# Side-chain edits to a minibinder against Peptidase S1

A binding site built mostly from loops poses a mixed chemical problem. Nonpolar side chains lie next to charged groups and exposed peptide bonds, and a partner that covers the former must compensate for the water it strips from the latter. The site examined here, on Peptidase S1 from Alphaproteobacteria, was of this kind.

The target sequence, possibly a single domain of the protein, was: MGRTAGGSTAAAQSGPDWSRPARYGDISLSSGFRSDPRRVSVVSGGRNRASDTASGCRGWVATAPDVQLTYQAGSVLPLILSVDSTSDTTLLVNDPNGRWHCDDDGGNDGLNPALTFSEPLSGVYDIWIGSYRQGENAQATLSISELYSE

The starting minibinder was: RKFFFASPIILSSEEKEQLMWALRAMAERPGGPNEAAKKRLYSIWERAYMSDEEDREAEYYMRLIDR

Predicted structure:
């Protein structure tokens, strides 16, 4: 009677991992981009509790980022990340310096989370759109903008 | 320009062009801009050394934004 040892991935145990390929793709933008906002359709949620990675952040996120943004900042325009969904979603971001950020607009209980980087860094932003409730997955739209939020 | 609440700043030609572009883009969109983005651009304009012509253009867009 042989039993094959089940391979379990360490992905769920490692939490959100900015080194993984983004699930909904990579975007490169430079400050002043004309198609503003840039929008990406995603499905929210995942198995990782955001507060385990970044104190004070809420929601449940995937291991891989949902979107990876490579951004070349200017000195004038902010960078605004926001999420539009009929469900309660969250936003978790790892910035080019490796710092974690989460929704800073309307509190953690807001339906449409947002993060504004007033003096944005140039580099790679790894972006997770989470669900507020464990186990929930909902259609959502990430908006990348220098002028607007959702 | 008001120095009462903020230090003046010097913008390069490219930064002035980006500011004007952003104000025009905000003025042209129905539904208006993100308020934090608007406040940031207005703050930069209020602190910046601008020519009379640049101030008139920026003020025109700001009137449209705030209509």
């Amino acid at each position: 009677m042989g039993r094959t040892a089940g391979g379990s991935t360490a992905a769920a145990q490692s939490g959100p991992d900015w080194s993984r390929p983004a699930r909904y793709g990579d975007i490169s933008l430079s400050s002043g981009f004309r198609s503003d906002p840039r929008r990406v359709s995603v499905v929210s949620g995942g198995r990782n509790r955001a507060s385990d990675t970044a104190s004070g952040c809420r929601g449940w996120v995937a291991t891989a980022p949902d979107v990876q943004l490579t951004y070349q900042a200017g000195s004038v325009l902010p960078l605004i990340l926001s999420v539009d969904s009929t469900s309660d979603t969250t936003l978790l971001v790892n910035d080019p310096n490796g710092r974690w950020h989460c929704d800073d607009d309307g509190g953690n209980d807001g339906l449409n989370p947002a993060l504004t980087f007033s003096e944005p860094l140039s580099g790679v932003y790894d972006i997770w759109i989470g669900s507020y409730r464990q186990g929930e997955n909902a259609q959502a739209t990430l908006s990348i903008s220098e002028l607007y939020s959702e | 320009r008001k120095f009462f609440f903020a230090s003046p700043i010097i913008l390069s030609s490219e930064e002035k062009e980006q500011l004007m572009w952003a104000l025009r883009a905000m003025a042209e969109r129905p539904g208006g801009p993100n308020e934090a983005a608007k406040k940031r651009l207005y703050s930069i304009w209020e602190r910046a050394y601008m020519s009379d012509e640049e101030d008139r253009e920026a003020e025109y867009y700001m009137r449209l934004i705030d209509r």

All structures were computed rather than measured, so every effect on binding is a prediction. The binder met the target through two helices and the loop between them. Each candidate was made from, and compared with, the best design so far, called the template.

## R29Q

For binding to the target, R29Q was predicted to be inconsequential. Arg29, in the binder's loop, lay against target Tyr148 and near the like charge of target Arg39. Glutamine kept the tyrosine contact and removed the pairing of positive charges, which suggested that any repulsion had cost little. The template was unchanged.

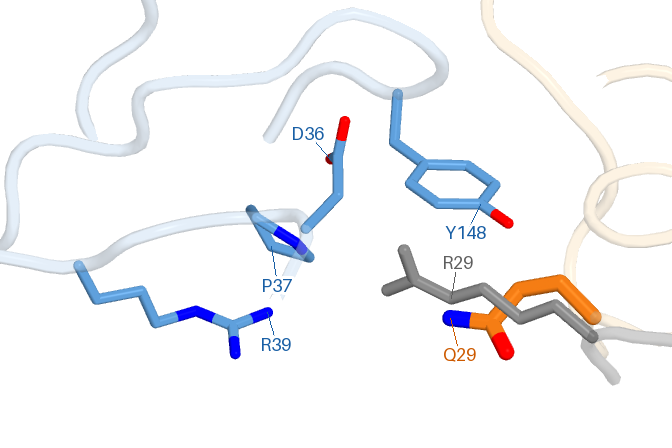
R29Q, with the old side chain in gray, the new one in orange, and target Asp36, Pro37, Arg39 and Tyr148 in blue. These views use one predicted model apiece and draw its polar contacts as dashes; a bond that most other predictions lack is treated as absent in the text.

## A36V

According to the prediction, A36V made the binder better at holding the target. Ala36, on the binder's second helix, had made no consistent contact, whereas valine reached target Thr116. The added nonpolar contact apparently outweighed the loss of one between binder Leu41 and target Leu77. This candidate became the template.

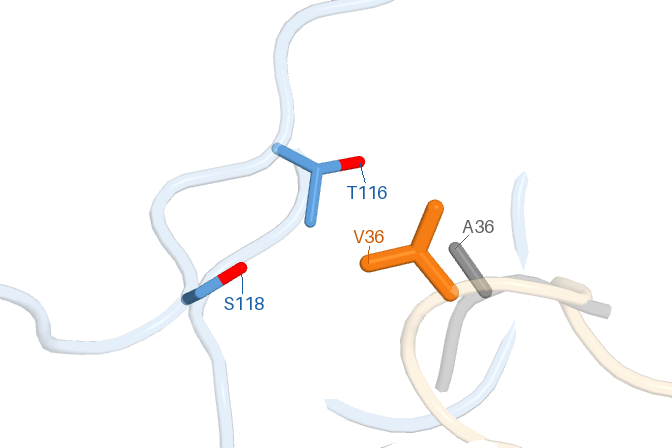
A36V beside target Thr116 and Ser118.

## R40N

Predicted binding deteriorated after R40N. Arg40, on the binder's second helix, had formed hydrogen bonds to the backbone of target Ser75, Val76 and Ser118 while resting against Pro78 and Ser118. Asparagine is also polar but was probably too short to span these groups. The candidate could not be placed reliably on the target and was discarded.

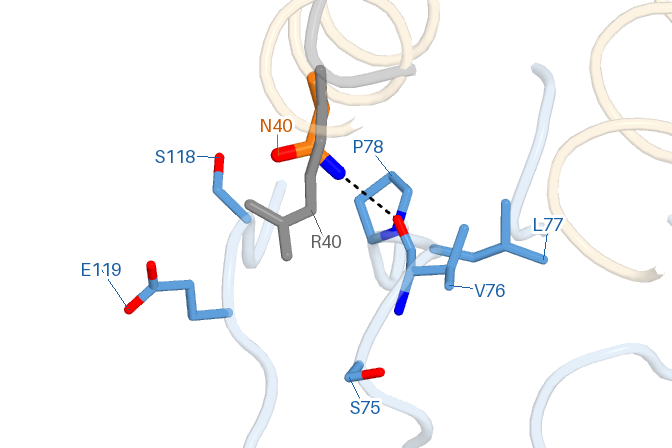
R40N with target Ser75, Val76, Pro78 and Ser118.

## V36F

V36F was beneficial for modelled binding. Where the binder's valine had touched only target Thr116, phenylalanine also covered Pro78 and Ser118. A flat aromatic face pairs well with a proline ring, which may explain the gain. Binder Leu41 regained target Leu77, while binder Arg40 ceased to lie against target Ser118 but kept its hydrogen bond there. The edit was carried forward.

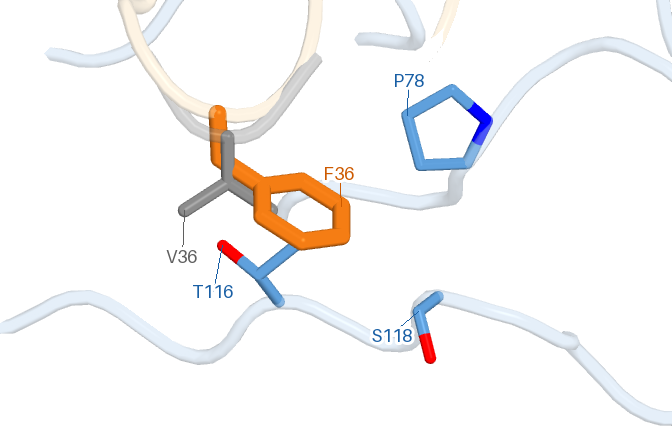
V36F with target Pro78, Thr116 and Ser118.

## L19Y

The prediction for L19Y was a binder worse at holding the target. Leucine and tyrosine at this position on the binder's first helix both contacted target Val76. Elsewhere, binder Gln18 gained a hydrogen bond to target Ser31, binder Arg29 was no longer near target Arg39, and binder Arg40 lost its contact with target Pro78. These mixed changes gave no clear explanation, although the larger ring may have shifted the fit. Leucine was retained.

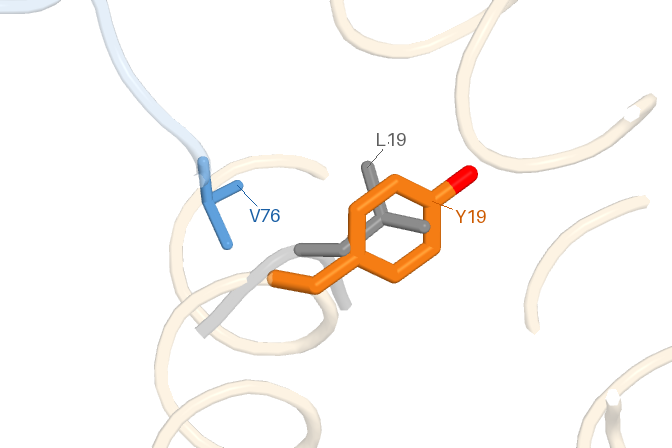
L19Y next to target Val76.

## I44K

Computed binding deteriorated after I44K. Ile44, on the binder's second helix, had rested on target Val76. Lysine preserved that contact and added a hydrogen bond to the backbone of target Ser75, while binder Arg40 settled against target Ser118. The cost of confining a flexible, charged chain beside a nonpolar valine plausibly exceeded these gains, and the template kept isoleucine.

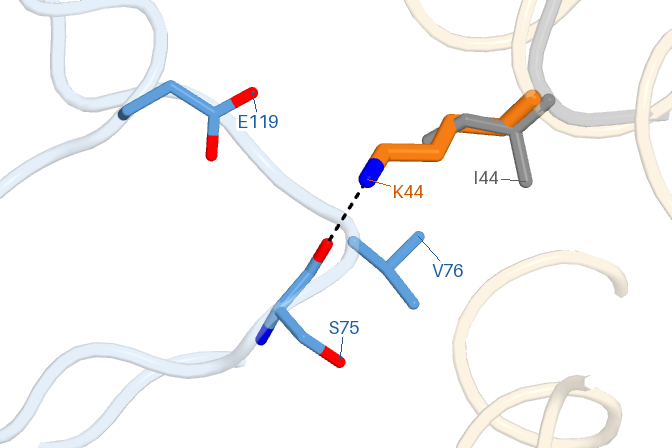
I44K with target Ser75, Val76 and Glu119.

## F36S

For binding to the target, F36S was predicted to be very harmful. The binder's serine still touched target Thr116 but gave up the ring's contacts with Pro78 and Ser118, and binder Leu41 parted from target Leu77. A new contact between binder Arg40 and target Glu119 did not compensate. A small polar side chain presumably left too much of this patch uncovered, and the edit was dropped.

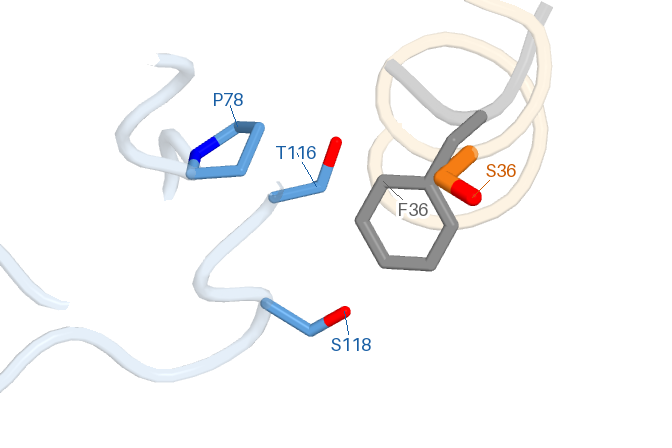
F36S with target Pro78, Thr116 and Ser118.

## F36L

According to the prediction, F36L left the binder worse at holding the target. Like valine and serine, leucine reached target Thr116 alone, and binder Leu41 again lost target Leu77. Hydrophobicity by itself therefore seemed insufficient, and the reach and shape of the ring were its likelier advantage. Phenylalanine stayed in the template.

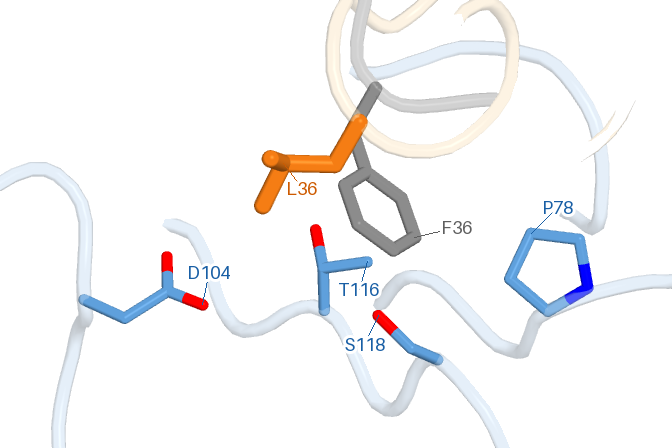
F36L with target Pro78, Asp104, Thr116 and Ser118.

## R40I

Modelled binding deteriorated sharply after R40I. An isoleucine side chain cannot donate the hydrogen bonds that binder Arg40 made to the backbone of target Ser75, Val76 and Ser118. Their loss was the probable cause, although no dependable bound arrangement emerged from which to read new contacts. The candidate was set aside.

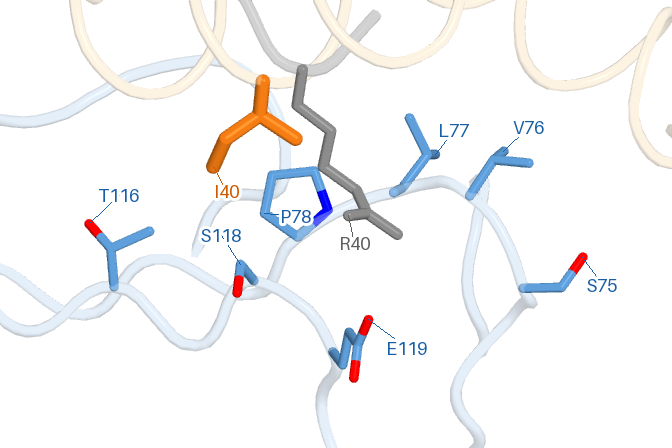
R40I with target Ser75, Val76, Pro78, Ser118 and Glu119.

## L19H

L19H was highly detrimental to predicted binding. Binder Leu19 had made a nonpolar contact with target Val76, whereas the histidine candidate's position on the target was uncertain. Together with the tyrosine result, this suggested that an aliphatic side chain suited the valine better than a ring bearing polar groups. The template kept leucine.

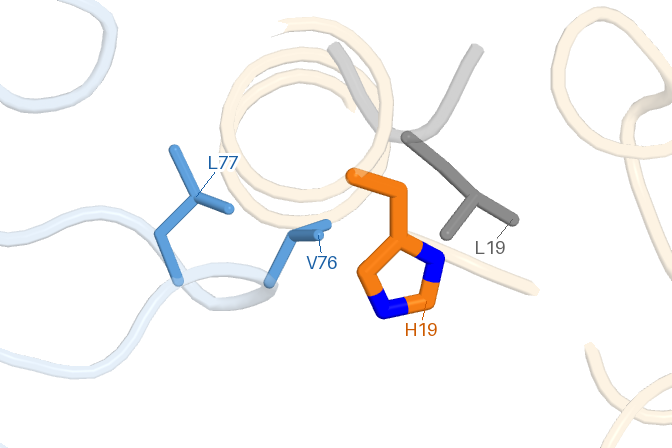
L19H, overlaid on the earlier design's pose, with target Val76 and Leu77.

## A22G

In the prediction, A22G made the binder better at holding the target. Ala22, on the binder's first helix, had only grazed target Leu77 and Leu147, and glycine remained marginally in touch with Leu147. A salt bridge also appeared between binder Glu17 and target Arg34. Glycine usually destabilizes a helix, but removing the methyl group may have let this one settle more favorably, a point the contacts did not establish. This candidate became the template.

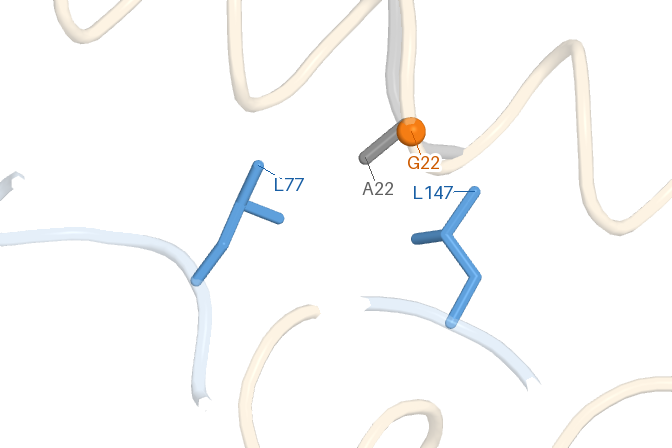
A22G near target Leu77 and Leu147.

## R40M

Expected binding deteriorated greatly after R40M. In this template, binder Arg40 supplemented its hydrogen bonds with a salt bridge to target Glu119 and contacts with Val76 and Pro78. Methionine retained only the proline contact, and the bridge from binder Glu17 to target Arg34 also disappeared. Since asparagine, isoleucine and methionine all fell short, the position appeared to need length combined with a charged, hydrogen-bonding tip. Arginine was kept.

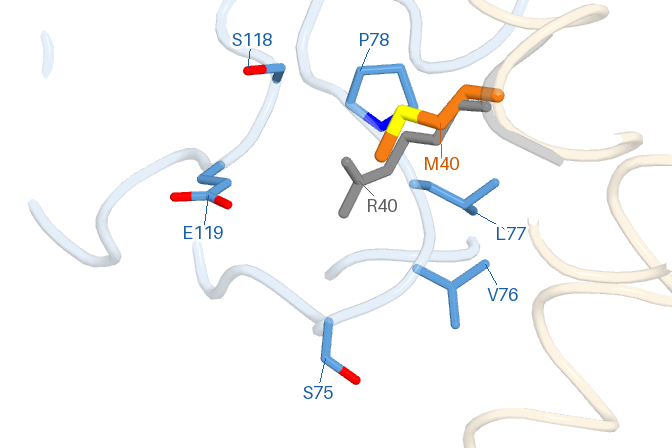
R40M with target Ser75, Val76, Pro78, Ser118 and Glu119.

## N34Q

For computed binding, N34Q was very harmful. Asn34, in the binder's loop, had nestled against target Ile80 and Tyr148, with a hydrogen bond to Ser149 and a main-chain hydrogen bond to the backbone of Leu147. Glutamine kept only the Tyr148 contact. Binder Trp21 gained target Leu77, but binder Glu17 lost its salt bridge. Because both side chains end in an amide, the extra methylene probably displaced a closely fitted loop. The edit was not adopted.

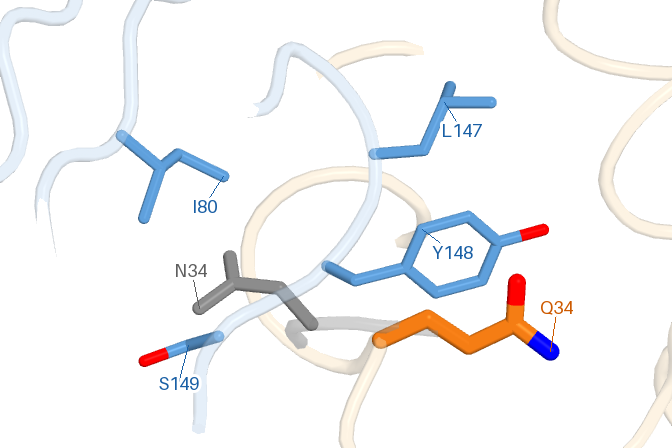
N34Q with target Ile80, Leu147, Tyr148 and Ser149.

## P33I

According to the prediction, P33I made the binder far better at holding the target. Pro33, in the binder's loop, had merely brushed target Leu147 and Tyr148, whereas isoleucine lay against the tyrosine. The backbone of binder Arg29 gained a hydrogen bond to that same residue, and binder Trp21 reached target Phe33 and Leu77, although binder Arg40 lost target Pro78. Both the new nonpolar contact and release from proline's backbone constraint may have contributed. The edit entered the template.

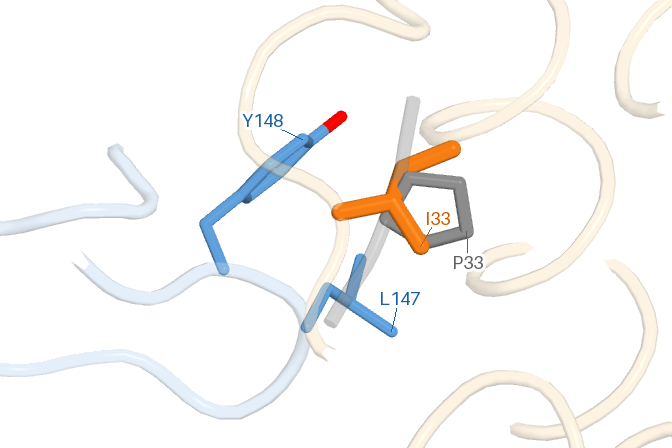
P33I beside target Leu147 and Tyr148.

## R29N

Predicted binding remained comparable after R29N. The side chain of binder Arg29 now leaned on target Tyr148 and donated a hydrogen bond to the backbone of target Asp36. Asparagine gave up these interactions but preserved the bond from its own backbone to target Tyr148, implying that the side chain added little. The template was unchanged.

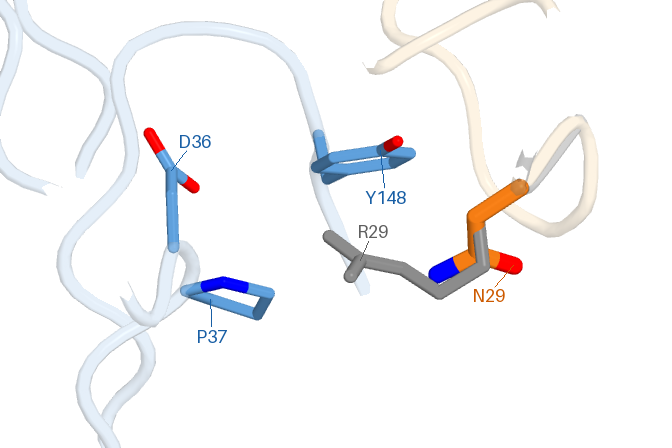
R29N with target Asp36, Pro37 and Tyr148.

## R29F

R29F was inconsequential for modelled binding. Phenylalanine likewise lost arginine's side-chain contacts and kept the hydrogen bond from the binder's backbone to target Tyr148. Charged, amide and aromatic residues had thus fared alike here, as would be expected if the side chain mattered little. Arginine remained in place.

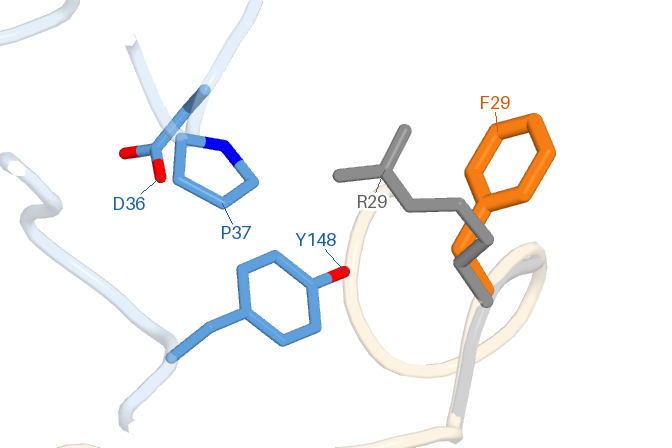
R29F with target Asp36, Pro37 and Tyr148.

## E17T

The prediction left the binder no better or worse at holding the target after E17T. In this template, Glu17 on the binder's first helix only skimmed target Arg34, and threonine made no persistent contact. The earlier salt bridge was already absent, so there was apparently little to lose. The edit was not carried forward.

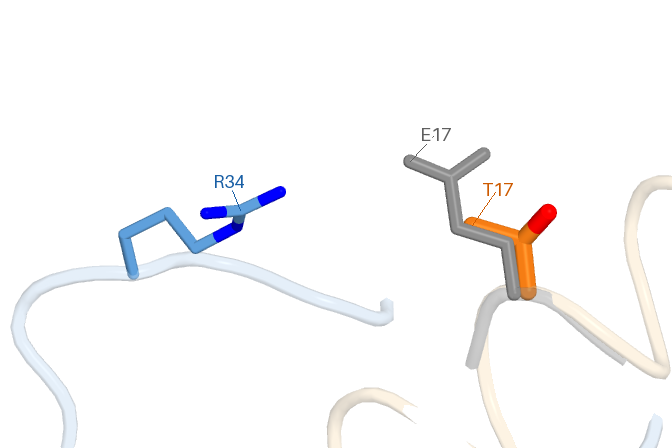
E17T near target Arg34.

## A37E

Computed binding deteriorated severely after A37E. Ala37, on the binder's second helix, had sat against target Pro78 and Leu147. Glutamate kept Pro78, exchanged Leu147 for Thr116 and formed a hydrogen bond to Ser118. Meanwhile, binder Gln18 lost its hydrogen bond to target Ser31, binder Trp21 left target Phe33, and binder Asn34 no longer lay against target Ser149. A larger, charged residue in this nonpolar space probably disturbed the wider interface, and alanine was retained.

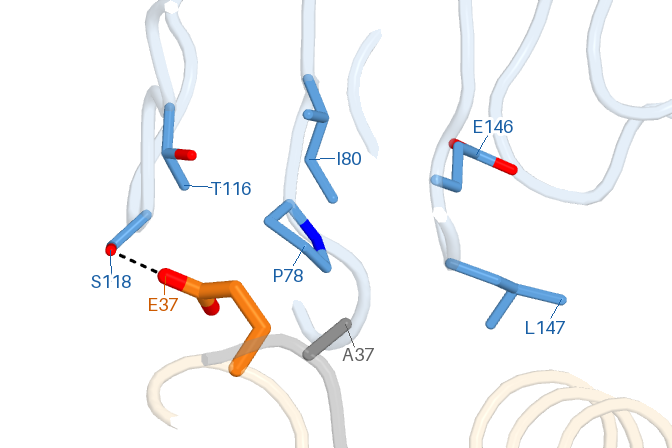
A37E with target Pro78, Ile80, Thr116, Ser118 and Leu147.

## A22G/P33I/A36F

The best design overall carried A22G/P33I/A36F, with phenylalanine reached by way of valine. It was predicted to bind far better than the starting design, and its interface was modelled with confidence.

Its sequence was: RKFFFASPIILSSEEKEQLMWGLRAMAERPGGINEFAKKRLYSIWERAYMSDEEDREAEYYMRLIDR

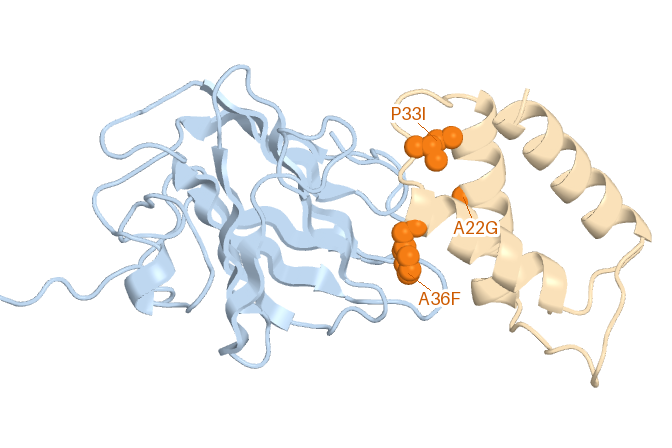
The final complex, with the target in pale blue, the binder in pale orange and the side chains that differ from the start as orange spheres.

The predictions favored a binder that combined nonpolar coverage with hydrogen bonds to the target's backbone. On the binder's second helix, this meant an aromatic ring at position 36 over target Pro78, Thr116 and Ser118, a small residue at 37 against target Pro78 and Leu147, and arginine at 40 to reach target Glu119 and the backbone of Val76 and Ser118. In the binder's loop, they favored isoleucine at 33 against target Tyr148 and asparagine at 34, bonded to target Leu147 and Ser149. Aliphatic residues were preferred at binder positions 19 and 44, near target Val76, and glycine was preferred to alanine at binder position 22. Binder Trp21 made broad contact but was never edited, so its contribution remained untested.

Binder positions 17 and 29 tolerated the replacements tried. The changes to avoid in the binder, according to the predictions, were replacing Arg40, lengthening Asn34, removing the ring of Phe36, placing a polar ring at 19 and introducing charge at 37 or 44, even where the charged residue offered a new hydrogen bond.